User: What chemical problem does this site on a MoaD/ThiS family protein from Chloroflexota pose for a nanobody?

Advisor: Aromatic rings on the target's strands lie beside charged and polar side chains, with loops at the edges. A binder has to cover the greasy parts while leaving the polar groups access to partners or water. All structures and binding changes here are computed predictions, not experimental observations.

User: These are the sequences, each numbered sequentially rather than by an antibody scheme.

Target: MQVNFYADLRPLAGGKTVDLNVSAPVTARQALASITRTRPALAEKIWTASGELYDHIHVFINGRQSVFLPQGMETPVQAEDTLDVFPPVGGGSER

Starting nanobody: EVQLVESGGGLVQAGGSLRLSCVASGITIEDYALAWYRQPPGNERDWVATIIEERTRYADSVKGRFTVSRDNAKNTLYLQMNSLEPEDTATYYCWDVFHEIWGQGTLVTVSS

Co-folded model of the target and the binder:
């Protein structure tokens, strides 16, 4: 499956697209966690210290934003599926 | 500063066509994920279509009948709706994920 990263996430991911080999059903959360496990700078932008997805990180599952899906990030994904991961707007504000 | 304005809605008979427009200001739509959602009367908003860069995705209920496109020079997102059915009656919104804003919506009414 393909996971695409946008804006300032791209250099942290090593490019726009990371290919992830999946052979069994995994969730969108598990797929993203698998990619960030070997990419600590990317993981710091995506996950809180407690391991939760930051509210300002937007994940699309086959074109649908995860927060509008019934299962959210627990939505099952397959090898043909695509994730798109967007960071917050670069505005200089912290918190 | 960031605004999305939908237009092109109206009353149409079943089997007809409409083209909706969403004009963006304060963003460059080429680099952003933009989507069409619709809210049928008395129901929740449902996803219709998304465009991310050059890739498009559609809800199963509209696949083959609706086409999303964009004109980057005009900073405008389009939804071409063909073979309209009464079940397509809804207020149609464009959605900018990045700024978390909706447009004001444009009403489409499909009569039988």
């Amino acid at each position: 499956m393909q996971v695409n990263f946008y804006a300032d996430l791209r250099p942290l991911a090593g490019g726009k697209t990371v290919d992830l080999n999946v052979s069994a059903p995994v969730t969108a959360r598990q797929a993203l966690a698998s990619i960030t496990r070997t990419r600590p700078a990317l993981a710091e932008k995506i996950w809180t210290a407690s391991g939760e997805l930051y509210d300002h990180i937007h994940v699309f599952i086959n074109g649908r934003q995860s927060v509008f899906l019934p299962q959210g990030m627990e939505t099952p994904v397959q090898a043909e599926d695509t994730l798109d991961v967007f960071p917050p707007v670069g505005g200089g504000s912290e918190r | 500063e960031v605004q999305l304005v939908e237009s092109g809605g109206g009353l149409v008979q079943a089997g007809g066509s409409l083209r909706l427009s969403c004009v963006a200001s304060g963003i460059t739509i080429e680099d952003y994920a933009l989507a069409w959602y619709r809210q049928p009367p008395g129901n929740e908003r449902d996803w219709v279509a998304t465009i991310i860069e050059e890739r498009t995705r559609y809800a199963d209920s509209v696949k083959g009948r609706f086409t999303v496109s964009r004109d980057n020079a005009k900073n405008t997102l389009y939804l071409q709706m063909n073979s309209l059915e009464p079940e397509d009656t809804a207020t149609y919104y464009c959605w900018d994920v990045f700024h978390e804003i909706w447009g004001q919506g444009t009403l489409v009414t499909v009569s039988s």

How does the binder sit, and what does I52E/R57F do?

Advisor: Its CDR2 lies across the target's strands, CDR3 reaches target His58 and Val89, and framework aromatics meet target Phe68.

I52E/R57F greatly reduces predicted binding. In the start, binder Ile52 packs against target Tyr6, Phe60, Asp84 and Phe86, while binder Arg57 rests on the target's Asn62–Gly63 loop. The mutant has no reliable pose. A carboxylate among rings and beside an aspartate is plausibly costly, though the two CDR2 edits cannot be separated. The start remains the running best.

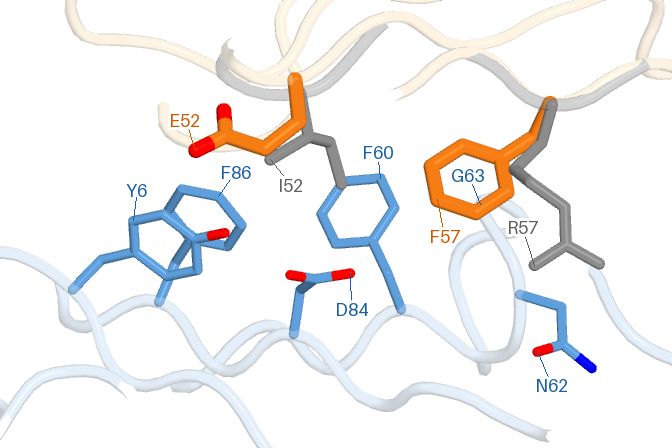
I52E/R57F laid onto the earlier pose near target Tyr6, Phe60, Asp84 and Phe86, with old side chains gray, new ones orange and target residues blue. The close-ups each come from a single predicted structure, whose polar contacts are dashed; the discussion ignores those that don't recur across predictions.

User: What about F98L, in CDR3?

Advisor: Predicted binding is essentially unchanged. Binder Phe98 touches target Val89, and leucine keeps that contact while also reaching Phe86. An aliphatic side chain seems to serve as well as a ring here, but the edit is not kept.

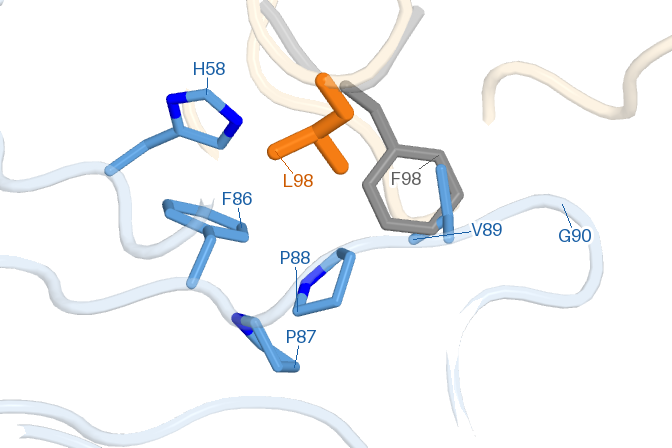
F98L beside target Phe86 and Val89.

User: How does T50Q/R57T fare?

Advisor: It is predicted to weaken binding and is dropped. Binder Thr50, in CDR2, packs on target Phe60 and Gly63 and hydrogen-bonds to the Gly63 backbone, with Arg57 against the same loop. The mutant cannot be placed with confidence. Glutamine may be too long for that close approach, but the shorter side chain at 57 could also contribute.

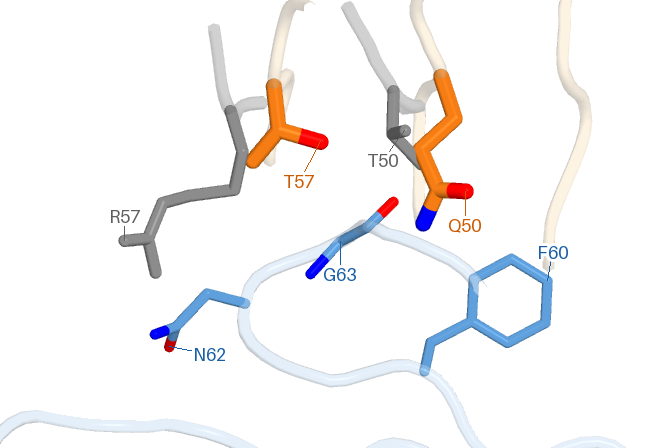
T50Q/R57T with target Phe60, Asn62 and Gly63.

User: And A33Y, in CDR1?

Advisor: Predicted affinity is much lower, so the edit is discarded. The methyl of binder Ala33 sits against target Phe60 and Phe86. No dependable pose emerges with tyrosine, which suggests there is too little room for its ring.

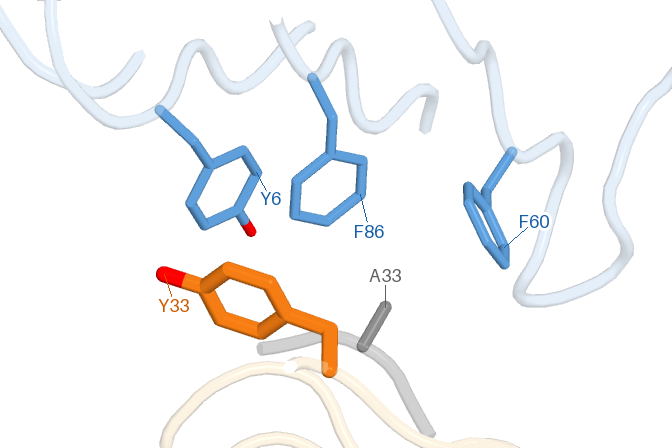
A33Y near target Tyr6, Phe60 and Phe86.

User: What happens with D31A, in the same loop?

Advisor: Predicted binding stays about level. Binder Asp31 only grazes target Phe86, and alanine makes no lasting contact, although neighbouring Tyr32 now packs on Phe86. Position 31 looks peripheral, and the start is retained.

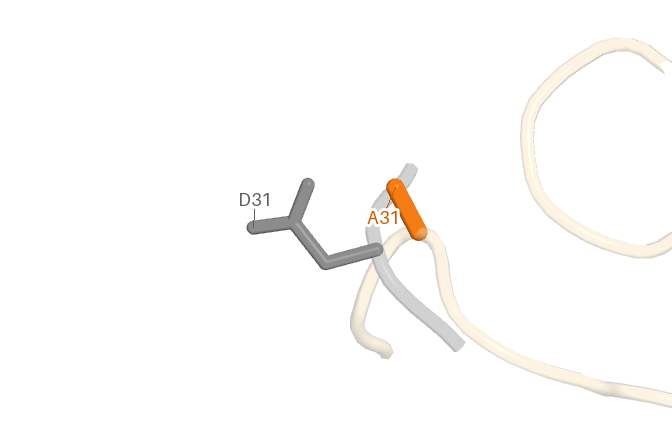
D31A, with no target residue close enough to be drawn.

User: What does A33H do?

Advisor: Predicted affinity decreases, and alanine stays. Histidine replaces the methyl facing target Phe60 and Phe86, and again the pose is uncertain. The penalty is milder than with the larger tyrosine, consistent with a tight space that suits a small side chain.

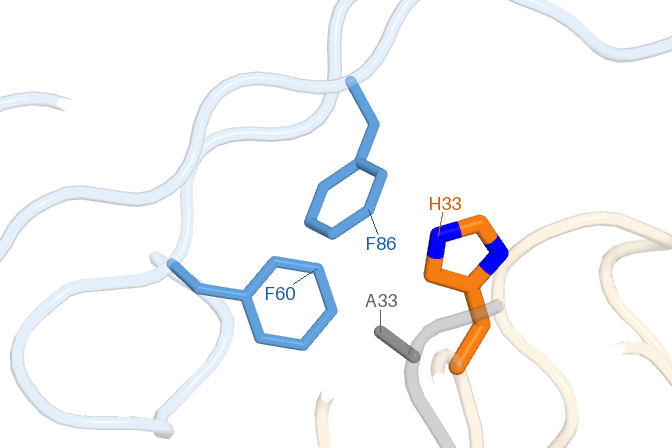
A33H next to target Phe60 and Phe86.

User: How about R55K/R57N, both in CDR2?

Advisor: There is no appreciable change in predicted binding. Binder Lys55 keeps arginine's salt bridge to target Asp84 but lacks its hydrogen bond to Tyr6. Binder Asn57 still covers target Asn62 and Gly63, while framework Trp102 loses contact with target Phe68. Neither arginine appears indispensable, though the pair is not carried forward.

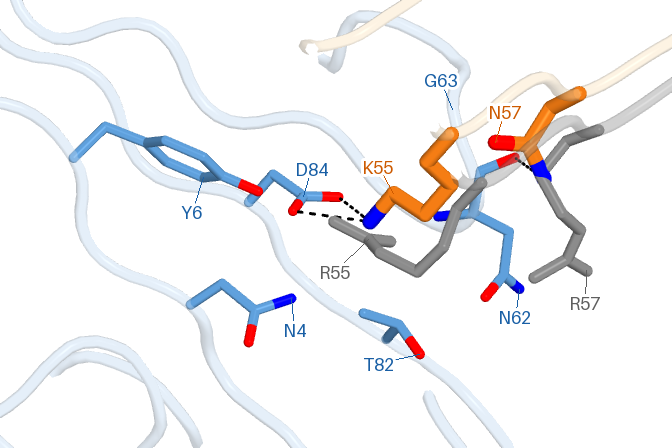
R55K/R57N near target Tyr6, Asn62, Gly63 and Asp84.

User: And F98V?

Advisor: Predicted affinity is about the same, leaving the start as the running best. Valine touches target Val89 just as the phenylalanine does. Binder Tyr32 also reaches Val89, and binder Arg55 comes near the like-charged target Lys16. Position 98 apparently accepts hydrophobic side chains of several sizes.

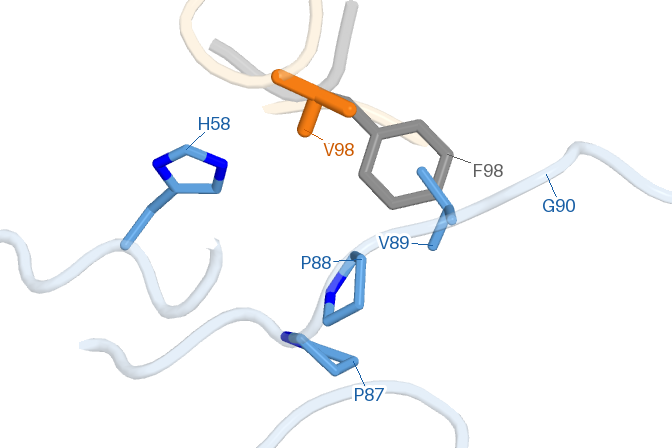
F98V by target Pro88 and Val89.

User: What comes of I52L?

Advisor: Predicted binding is greatly improved, and this mutant becomes the running best. Binder Leu52 meets the same target residues as isoleucine: Tyr6, Phe60, Asp84 and Phe86. Around it, binder Tyr32 gains target Val89, and binder Thr50 loses its packing on Gly63. Binder Arg55 now packs on target Asn4 and approaches the positive Arg10, while the salt bridge to Asp84 passes to binder Arg57.

These shifts do not explain so large a gain. Leucine branches one carbon farther from the backbone, which may let it settle better among the rings.

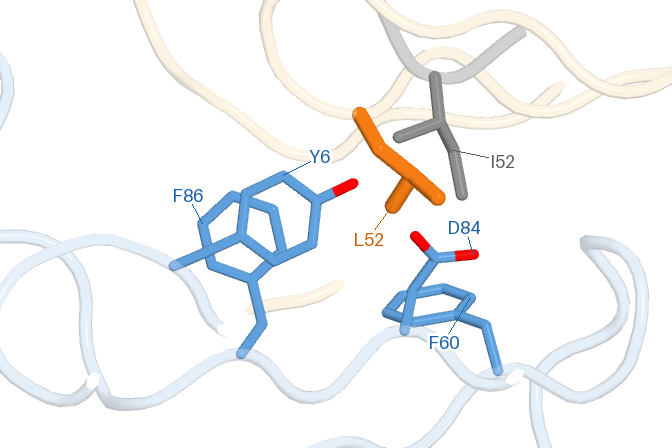
I52L among target Tyr6, Phe60, Asp84 and Phe86.

User: With Leu52 in place, what does R55G/R57E do?

Advisor: Predicted affinity falls sharply, and the mutant is set aside. Before the edits, binder Arg55 packs on target Asn4 and hydrogen-bonds to Tyr6, while Arg57 covers the target's Asn62–Gly63 loop and pairs with Asp84. Afterwards there is no trustworthy pose. Glycine removes one side chain and glutamate puts negative charge near Asp84, so either or both could be responsible.

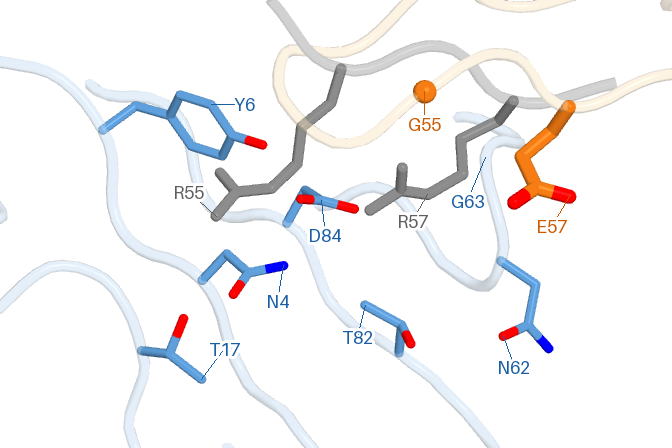
R55G/R57E near target Asn4, Tyr6, Asn62 and Asp84.

User: What about T28I/R57Y?

Advisor: This pair is predicted to strengthen binding, and both edits join the running best. Binder position 28, in CDR1, has no persistent target contact as either residue. Tyr57 keeps the contacts with target Asn62 and Gly63, adds packing on Thr82 and Asp84, and replaces the salt bridge to Asp84 with a hydrogen bond.

Binder Thr50 regains its packing on target Gly63, and Arg55 hydrogen-bonds to target Asn4. Framework Trp47 loses a hydrogen bond to the Gly63 backbone, and Trp102 loses target Phe68. Tyrosine, offering both a broad face and a hydroxyl, is the likelier contributor, but neither edit is tested alone.

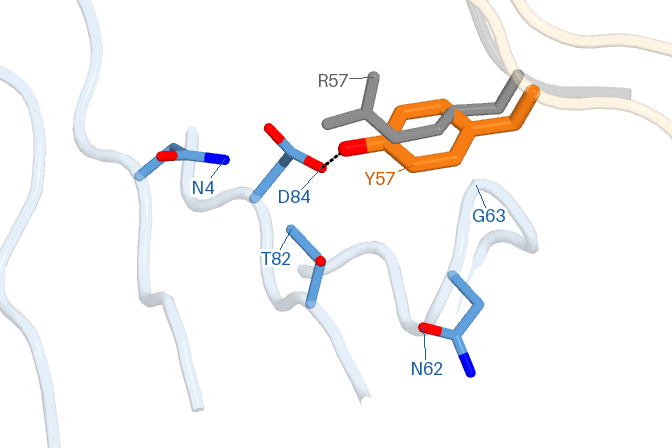
R57Y with target Asn62, Gly63, Thr82 and Asp84.

User: What happens with L52I in this background?

Advisor: Predicted affinity is far lower, so leucine stays. Binder Leu52 here packs on target Phe60, Asp84 and Phe86, and isoleucine touches those plus Tyr6. Binder Trp102 recovers target Phe68, while Arg55 loses its packing on target Asn4. The same preference now appears in two backgrounds, suggesting that the shape at 52 matters more than how many neighbours it touches.

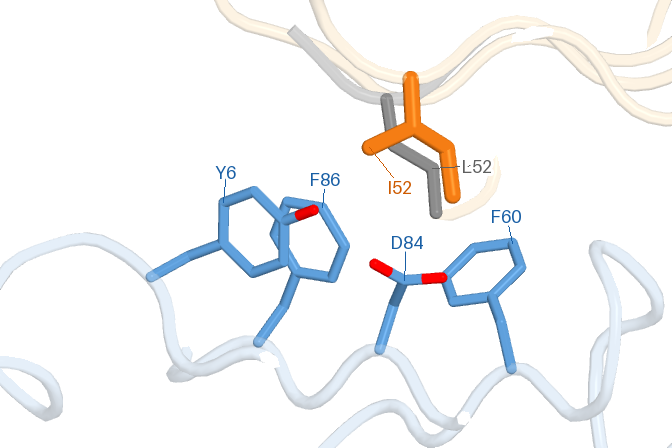
L52I against target Tyr6, Phe60, Asp84 and Phe86.

User: How does Y32L/V97T turn out?

Advisor: Predicted binding is reduced, and neither edit is kept. In CDR1, binder Tyr32 packs on target Val89, whereas leucine meets Gly91 instead. In CDR3, Thr97 keeps valine's contacts with target His58, Phe60 and Gln65, but swaps a methyl for a hydroxyl. Partly burying that polar group may be unfavorable, although the change at 32 could share the cost.

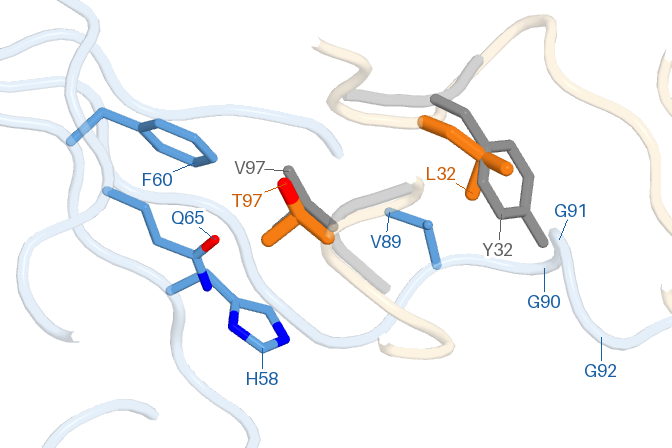
Y32L/V97T near target His58, Phe60, Gln65, Val89 and Gly91.

User: And Y32G/F98I?

Advisor: Predicted affinity increases, making this the running best with both edits included. Binder Gly32 gives up tyrosine's contact with target Val89 and only brushes Phe86. Binder Phe98 lies on target His58, Phe86 and Val89 in this background, and isoleucine trades His58 for Pro88. Binder Trp102 returns to target Phe68.

Removing both rings may let a compact hydrophobic side chain nestle against the target's Pro88–Val89 loop. The gain belongs to the pair, since neither edit appears alone.

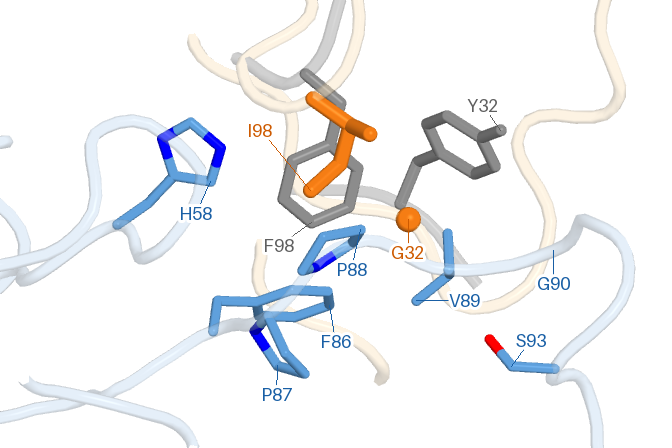
Y32G/F98I beside target His58, Phe86, Pro88 and Val89.

User: What does L52A/Y57F do?

Advisor: It is predicted to weaken binding severely and is rejected. Binder Leu52 packs against target Tyr6, Phe60, Asp84 and Phe86, but alanine loses Phe60 and hardly reaches the others. Phe57 stays on target Asn62 and Gly63 and touches Thr82, yet loses tyrosine's packing and hydrogen bond with Asp84. Binder Val97 also loses target Gln65, and Trp102 loses Phe68. A gap at 52 and the missing hydroxyl are both plausible causes.

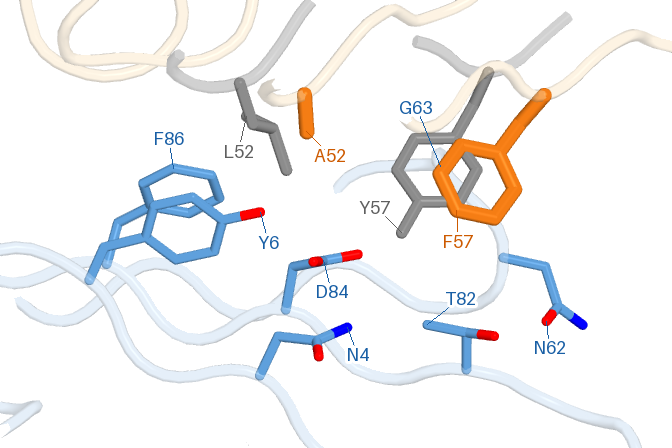
L52A/Y57F near target Tyr6, Asn62, Asp84 and Phe86.

User: What about Y57E by itself?

Advisor: Predicted affinity is lower, so tyrosine remains. Glutamate still lies on target Asn62 and Gly63, but the packing and hydrogen bond with Asp84 disappear. Binder Arg55 also loses its contacts with target Asn4 and Tyr6. This single edit supports a role for Tyr57, probably because it can donate a hydrogen bond to an aspartate that would repel glutamate.

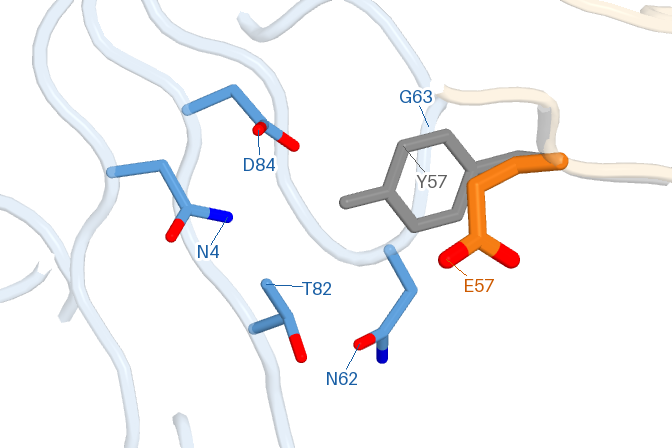
Y57E with target Asn62, Gly63 and Asp84.

User: And V97P/I98F?

Advisor: Predicted binding is reduced, and the running best stands. Binder Val97 spans target His58, Phe60 and Gln65, while proline keeps only Phe60. Phe98 retains target Phe86 and Val89 but exchanges Pro88 for His58, and binder Ala33 gains target Phe60. Proline covers less of the site and may constrain CDR3, though its effect cannot be separated from the ring's return.

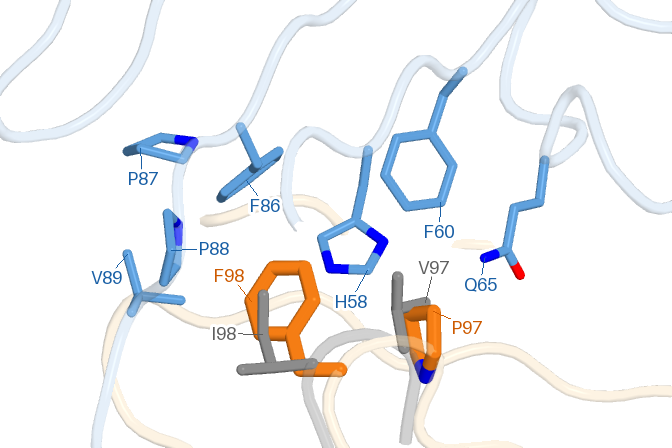
V97P/I98F near target His58, Phe60, Gln65, Pro88 and Val89.

User: Which design is best overall?

Advisor: The one carrying T28I/Y32G/I52L/R57Y/F98I. Its predicted affinity is much higher than the start's, and its interface is modelled with confidence.

Final nanobody: EVQLVESGGGLVQAGGSLRLSCVASGIIIEDGALAWYRQPPGNERDWVATILEERTYYADSVKGRFTVSRDNAKNTLYLQMNSLEPEDTATYYCWDVIHEIWGQGTLVTVSS

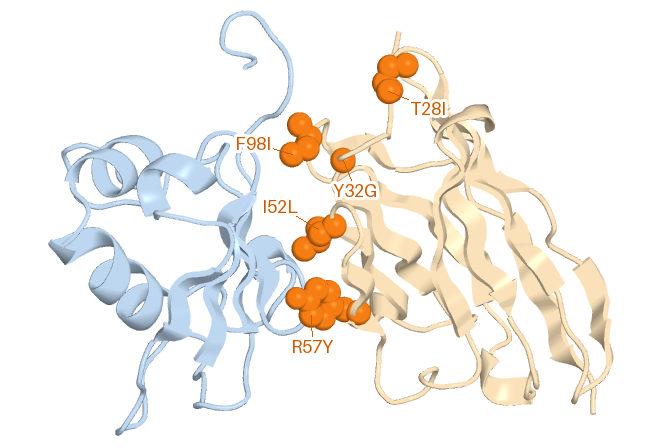
The final complex, with the target pale blue, the binder pale orange and side chains that differ from the start as orange spheres.

User: So what does this target want from a binder?

Advisor: The predictions favor a closely fitted hydrophobic centre with polar partners around it. The clearest preference is leucine at binder position 52, against target Tyr6, Phe60, Asp84 and Phe86. Nearby, they favor a small alanine at 33 and tyrosine at 57, which covers the target's Asn62–Gly63 loop and hydrogen-bonds to Asp84.

In CDR3, the favored design has valine at 97 over target His58, Phe60 and Gln65. Position 98 tolerates several hydrophobic residues against target Val89, with isoleucine favored in combination with glycine at 32.

Around this centre, binder Thr50 hydrogen-bonds to the backbone of target Gly63, and Arg55 pairs with target Asp84, a salt bridge that lysine can also make. Binder Glu53 pairs with target Arg10, Trp47 lies on target Gly63 and Arg64, and Tyr37, Trp95 and Trp102 surround target Phe68, though none of those five is varied.

The predictions disfavor rings at binder position 33, isoleucine at 52 and glutamate at 57. On the weaker evidence of paired edits, they also argue against alanine or glutamate at 52, glutamine at 50, glycine at 55, and threonine or proline at 97.